Reshaping a minibinder against a hemerythrin-like protein

Let's begin with an arginine. It sits on a helix of our target, a bacterial hemerythrin-like domain-containing protein, and offers both a charged tip for acids to pair with and a long stem for rings to lie against. Facing it is a 63-residue minibinder. Every structure here is computed, so take each effect on binding as a prediction rather than a measurement.

Here is the target: MPKSAREALEGEHERLRAAVSRLREALSGADGRSPEIAEALSRLADELFQHEASEAWRVLAGARFEGEHLSLRSLARDLRTVWDDPQAYPFPHAARLAMTLADGVSAHLDLEAAELLR

And here is the starting binder: MSEFKSPDGAIFIEFIRRMLEDNPENIEFVRALAKYYLKDFEGTDDYELLVKEAEEIIKEFSS

Predicted structure:
């Protein structure tokens, strides 16, 4: 159990970075939608939801990062739509959007860590 | 209008423009996101144009 908001946030960041890494690994060299990529996407989406819902970042910085969290949640929802419709969205398109989500989460974590975690 | 050889760059540029139009306070996030995104295009034909277009949008929304 974390003893402070900062410790809780560190844990959330560790899990999010791990989820991003797994997604990037699953996408590397992939030539189609696979259960491995779908699982990595689902885990990242779950960790994003849990991070947004936690009080840790809000205790430390109020609403400072709320907009970034909402933008990432919106991107994750768009990606789900794209991922679930392979006839409308070929894999290269879906994969590029998945990498964009990975990049967005990485960028967000860098900014949040720099401001709140040193 | 951009002259990208791949649609990927144009899609990204449109995406960050919409993010900043919707909420200009996203500027620091967009700057960080672009840094990650552009690494995938290093060495490609579109790289220099993508960098230029991203910097122009970021400059447009900077105070």
């Amino acid at each position: 159990m974390p003893k402070s908001a900062r410790e809780a946030l560190e844990g959330e960041h560790e899990r999010l970075r791990a989820a991003v890494s797994r997604l990037r690994e699953a996408l590397s060299g992939a030539d189609g939608r696979s259960p491995e990529i779908a699982e990595a996407l689902s885990r990242l989406a779950d960790e994003l939801f849990q991070h947004e819902a936690s009080e840790a970042w809000r205790v430390l910085a109020g609403a400072r990062f709320e907009g970034e969290h909402l933008s990432l949640r919106s991107l994750a929802r768009d990606l789900r739509t794209v991922w679930d419709d392979p006839q409308a969205y070929p894999f290269p398109h879906a994969a590029r959007l998945a990498m964009t989500l990975a990049d967005g989460v990485s960028a967000h974590l860098d900014l949040e860590a720099a401001e709140l975690l040193r | 209008m951009s002259e990208f050889k791949s649609p990927d760059g144009a899609i990204f540029i449109e995406f960050i423009r919409r993010m900043l139009e919707d909420n200009p306070e996203n500027i620091e996030f967009v700057r960080a996101l672009a840094k990650y995104y552009l690494k995938d295009f290093e060495g490609t034909d579109d790289y220099e144009l993508l960098v230029k277009e991203a910097e122009e949008i970021i400059k447009e929304f900077s105070s």

That arginine is target R96. It forms salt bridges with binder D8 and D40 and rests against binder Y37 and F41. The binder's first helix also lays F15 on target L75, while its second presents F29, A32, L33 and Y36 to the target stretch from D103 to L111. Each candidate is built on the best design so far.

We start with L33F/Y36L, which is predicted to reduce affinity sharply. Binder L33 rests on target D103, while binder Y36 covers target D103, S106 and A107 and hydrogen-bonds to D110. Leucine cannot make that bond, and phenylalanine may crowd position 33, but the variant has no reliable pose to check. We keep the starting design.

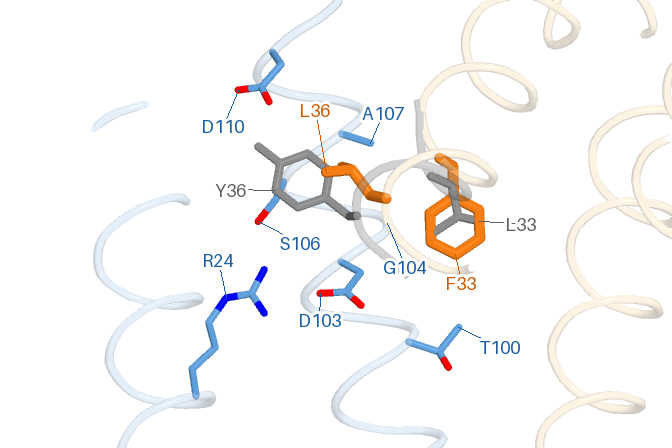
Binder Y36L and L33F near target D103, A107 and D110, with old side chains gray, new ones orange and target residues blue. Here and below, any dashes link polar atoms that lie close in one sampled model; some don't hold up in repeat predictions, and the text doesn't count them.

Introduce E28D/Y37F and what you get is no real shift in predicted binding. The shorter acid at binder 28 loses its salt bridge to target R64, F37 still leans on target R96, and binder I11 picks up target H93. Neither the bridge nor the tyrosine hydroxyl looks essential, but we carry nothing forward.

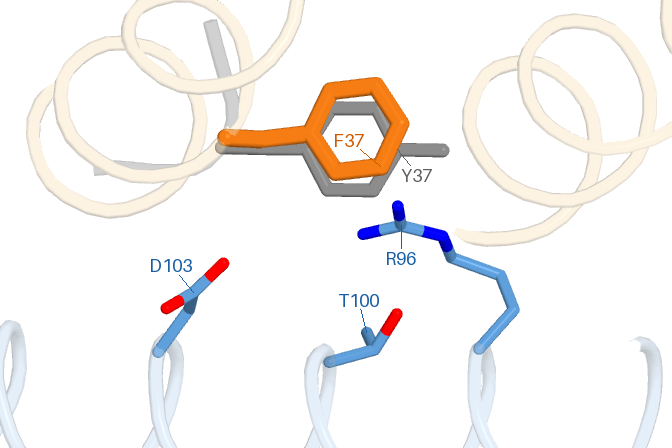
Binder Y37F beside target R96, T100 and D103.

Here's the takeaway for F29Y/Y37R: modelled binding deteriorates badly. Binder F29 nestles between target helices, among E68, L72, G104, A107, H108 and L111, where a hydroxyl may be hard to bury. Arginine at binder 37 would also bring positive charge toward target R96. With no trustworthy pose, either explanation is an inference.

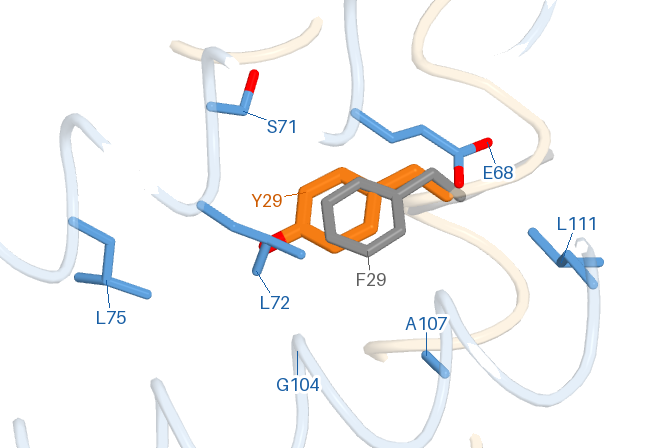
Binder F29Y, laid onto the earlier pose, among target E68, L72, G104 and L111.

With D8N/A32S in place, the binder is expected to hold the target far more loosely. Asparagine removes the charge that pairs binder D8 with target R96, and serine adds polarity where binder A32 meets target A107 and L111. No convincing complex emerges, and we cannot separate the two effects.

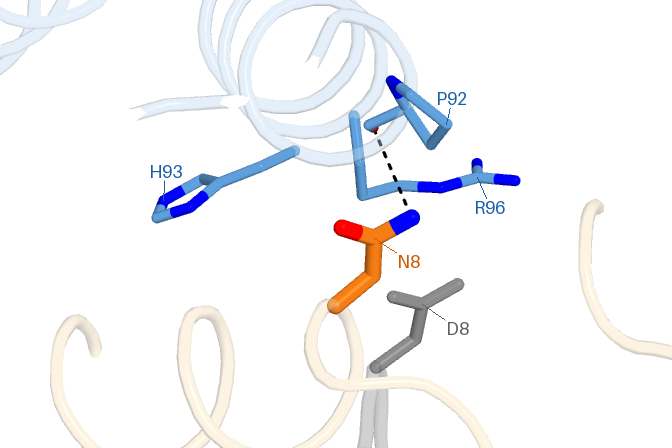
Binder D8N beside target P92, H93 and R96.

Next the binder is changed by N26L, and what follows is an enhancement of predicted binding. The asparagine, on the second helix, only grazes target G67, E68 and S71, whereas leucine settles against G67 and E68. Glycine leaves a helix surface exposed, and a nonpolar side chain plausibly covers it well. This becomes the best design so far.

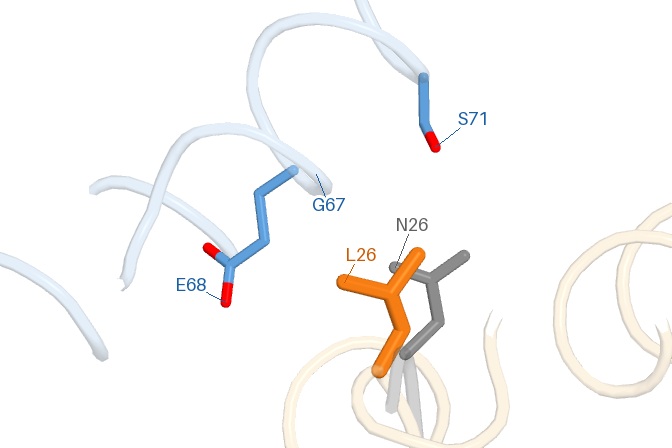
Binder N26L with target G67, E68 and S71.

For the modelled complex, D8E/F29N/Y36N is a strongly affinity-reducing change. The binder's acid facing target R96 grows longer, and its rings around target A107 become small polar amides. Lost packing is a likely cause, though the placement is too uncertain to show it.

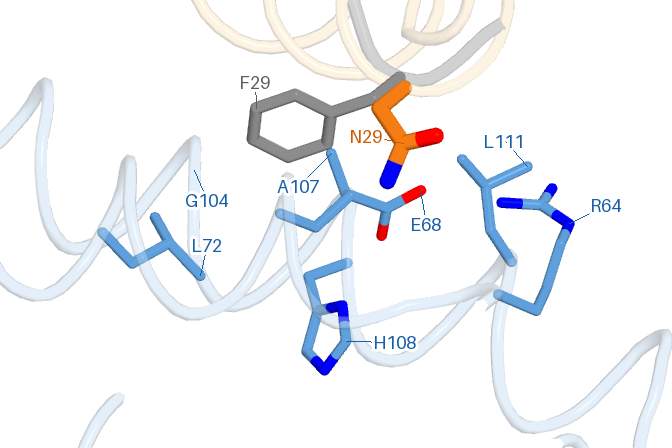
Binder F29N, overlaid on the earlier pose, near target L72, A107 and H108.

Introduce Y36K/F41Y and you get a steep decline in computed binding. Lysine could in principle pair with target D110, but it lacks the broad face that binder Y36 spreads along that helix. Binder F41, against target R96, gains a hydroxyl. Without a dependable pose, neither takes the blame alone.

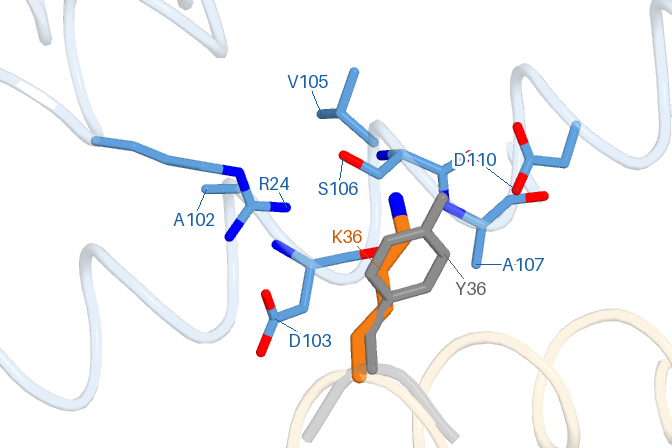
Binder Y36K, set onto the earlier pose, near target D103, S106 and D110.

The takeaway for D8E/F29Y/A32L is that predicted binding deteriorates greatly. Binder F29 and A32 share target A107 and L111, so enlarging both may overfill that space, and the longer acid could disturb the pairing with target R96. The variant finds no clear docking position.

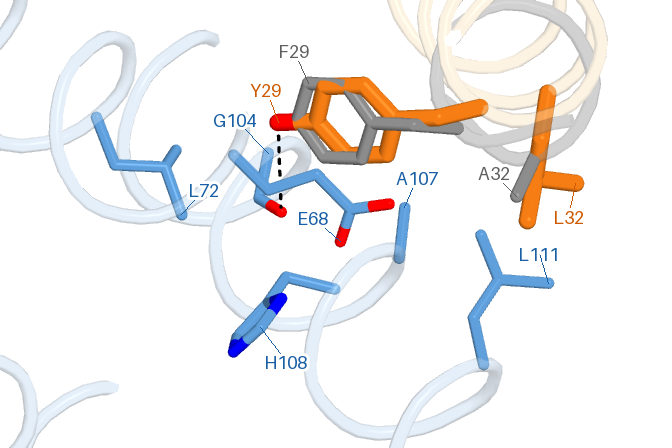
Binder F29Y and A32L near target L72, A107 and L111.

Given A32E/A34T, the binder is predicted to bind much as before. Binder E32 keeps alanine's contacts with target A107 and L111, probably through its carbon stem, but sits near the like charge of target D110. Binder 34 makes no lasting contact either way. So position 32 can take a longer side chain, though we keep neither mutation.

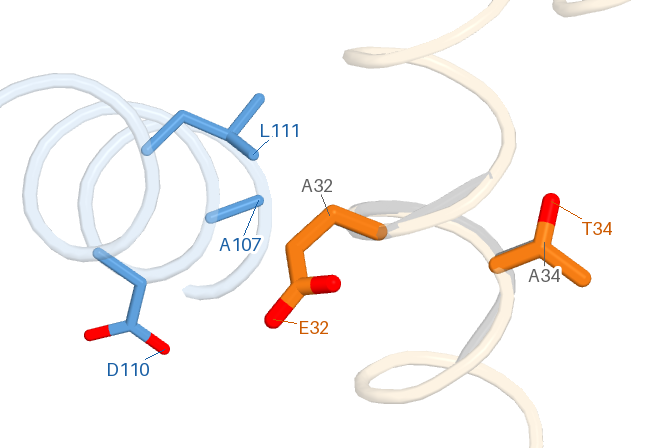
Binder A32E and A34T with target A107, D110 and L111.

Now the binder is changed by L33H/F41D, and modelled binding is severely impaired. Hydrophobic side chains against target D103 and R96 both turn polar. You might expect aspartate to suit an arginine, but no credible pose appears, perhaps because too much packing is lost.

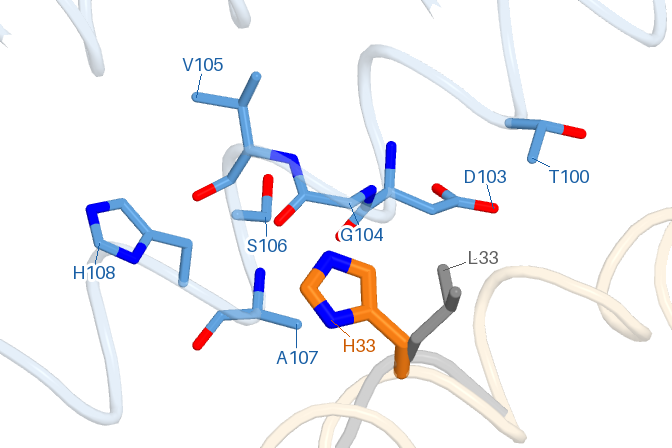
Binder L33H, placed on the earlier pose, near target T100, D103 and G104.

F15M/Y37R/F41W comes out as roughly affinity-neutral in the prediction. Binder 15 trades target L75 for T100, R37 merely brushes target R96, T100 and D103, and W41 finds no consistent partner. Since Y37R is tolerated here, suspicion for the earlier F29Y/Y37R loss leans toward F29Y. We still carry only N26L.

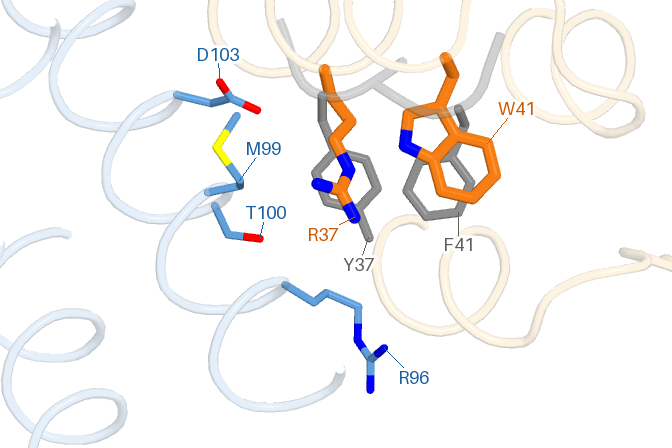
Binder Y37R and F41W with target R96, M99, T100 and D103.

Introduce I11M/F41W and what you get is an improvement in predicted binding. Methionine lies against target H93, as isoleucine does, and this time tryptophan rests on target R96, while binder D8 loses its salt bridge there. A flexible chain and a wider ring may fit these partners better, though we cannot divide the credit. Both go forward.

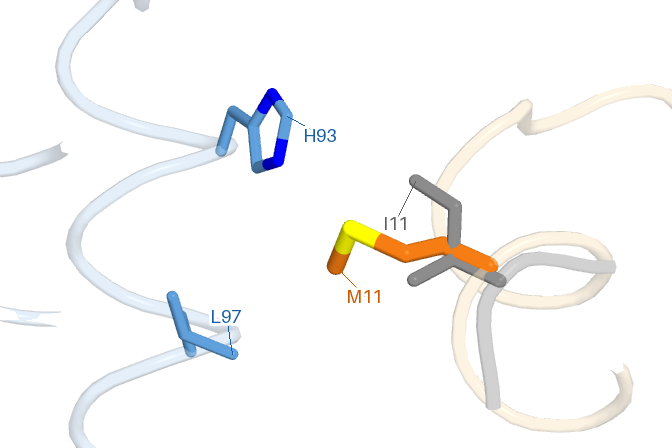
Binder I11M beside target H93 and L97.

Here's the takeaway for S6N/E28R/Y37V: computed binding improves. Binder E28, by now just skimming target L111, becomes an arginine that forms a salt bridge with target E115. Compact V37 sits against target D103, which the tyrosine only grazes, and binder loop position 6 stays unengaged. Either new contact could help, and we keep all three mutations.

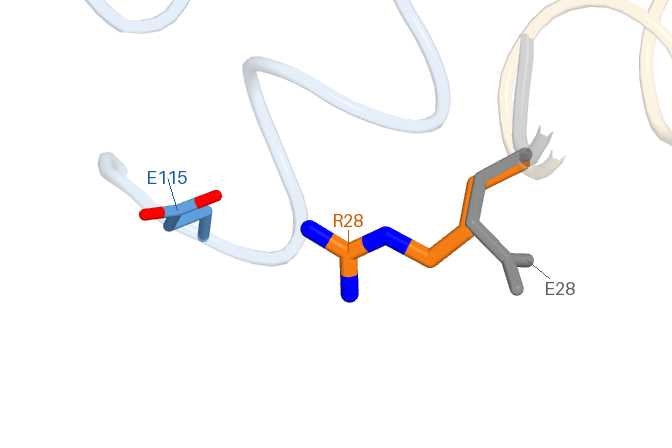
Binder E28R with target E115.

Once S2P/D8A is made, the binder is expected to bind more tightly. Alanine gives up the aspartate's hydrogen bond to target H93 but stays against R96, while P2 makes no sustained contact. Meanwhile binder N6 hydrogen-bonds to the backbone of target P92, binder P7 meets target H93, and binder F15 reaches target S71. The first helix may be seating itself better. Both mutations join the best design so far.

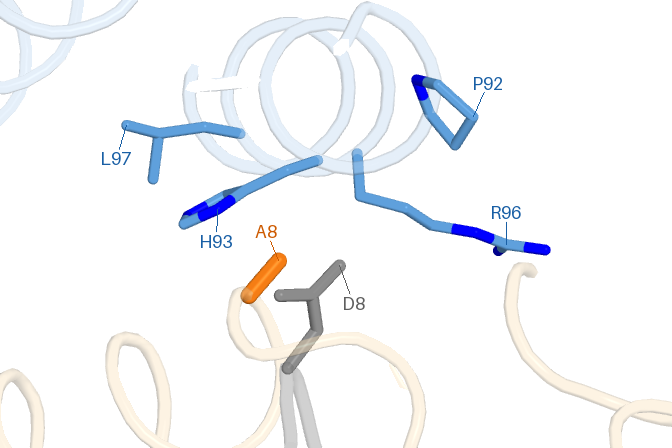
Binder D8A with target P92, H93, R96 and L97.

Change the binder by F29Y/L33E/V37S, and what follows is a large predicted impairment. Binder L33 and V37 both lean on target D103, where glutamate risks repulsion and serine offers less nonpolar surface. Position 29 again carries a hydroxyl. These remain suspects, since the binder cannot be placed with confidence.

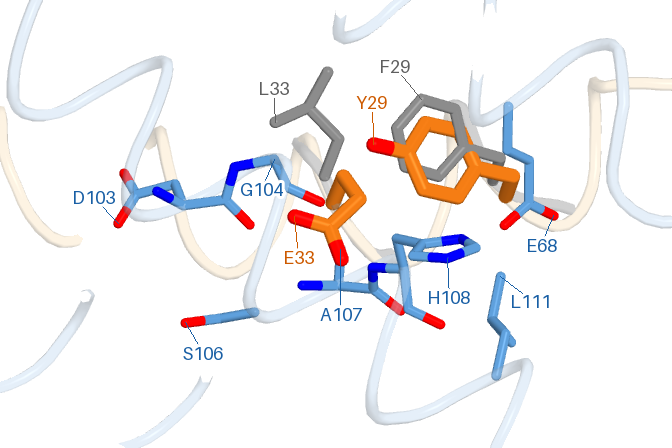
Binder F29Y and L33E, superposed on the earlier pose, near target E68, D103 and A107.

N6P/F15W/F29M is computed to be a heavily affinity-reducing change. Proline cannot donate the hydrogen bond to target P92, tryptophan may crowd target S71 and L75, and methionine removes the ring from between the target helices. No settled pose tells us which matters most.

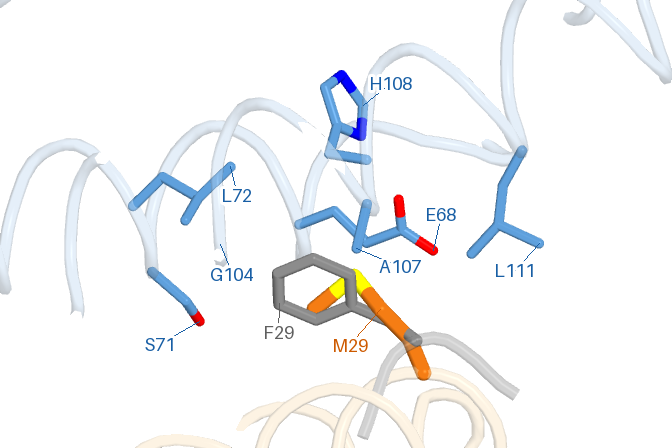
Binder F29M among target E68, L72, G104 and H108.

The best design overall carries S2P/S6N/D8A/I11M/N26L/E28R/Y37V/F41W. It has a confidently modelled interface and is predicted to bind far better than the start.

Here is its sequence: MPEFKNPAGAMFIEFIRRMLEDNPELIRFVRALAKYVLKDWEGTDDYELLVKEAEEIIKEFSS

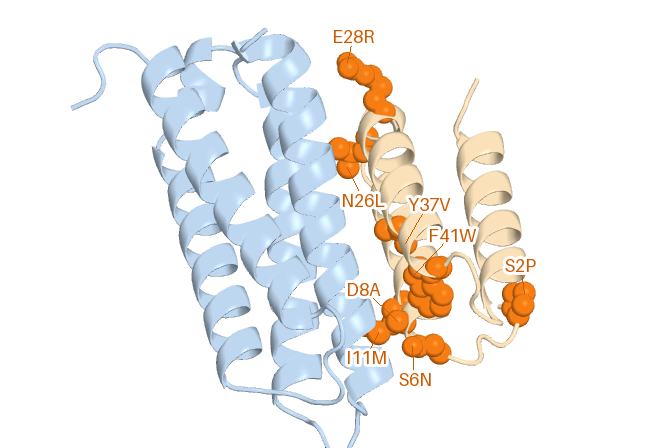
The whole final complex, with the target pale blue, the binder pale orange and side chains that differ from the start as orange spheres.

So what does this target want? The predictions favor a binder with phenylalanine at 29 between the target helices, leucine at 33 against target D103, and tyrosine at 36 reaching target D110. Every candidate that alters one of these fares far worse, although always with other mutations present.

Around that core, the clearest predicted preference is leucine at binder 26, over target G67 and E68. Grouped mutations also favor binder M11 on target H93, a small A8 and broad W41 on target R96, and N6 as a donor to the target backbone. Binder 37 is permissive, with valine in the final design. Binder R28 is less certain, since in the final complex it lies near the like charge of target R64 instead of pairing with E115.

The predictions argue against making the core polar, stripping out its rings or crowding it. They favor close nonpolar packing, even against charged target residues, and do not require the starting salt bridges.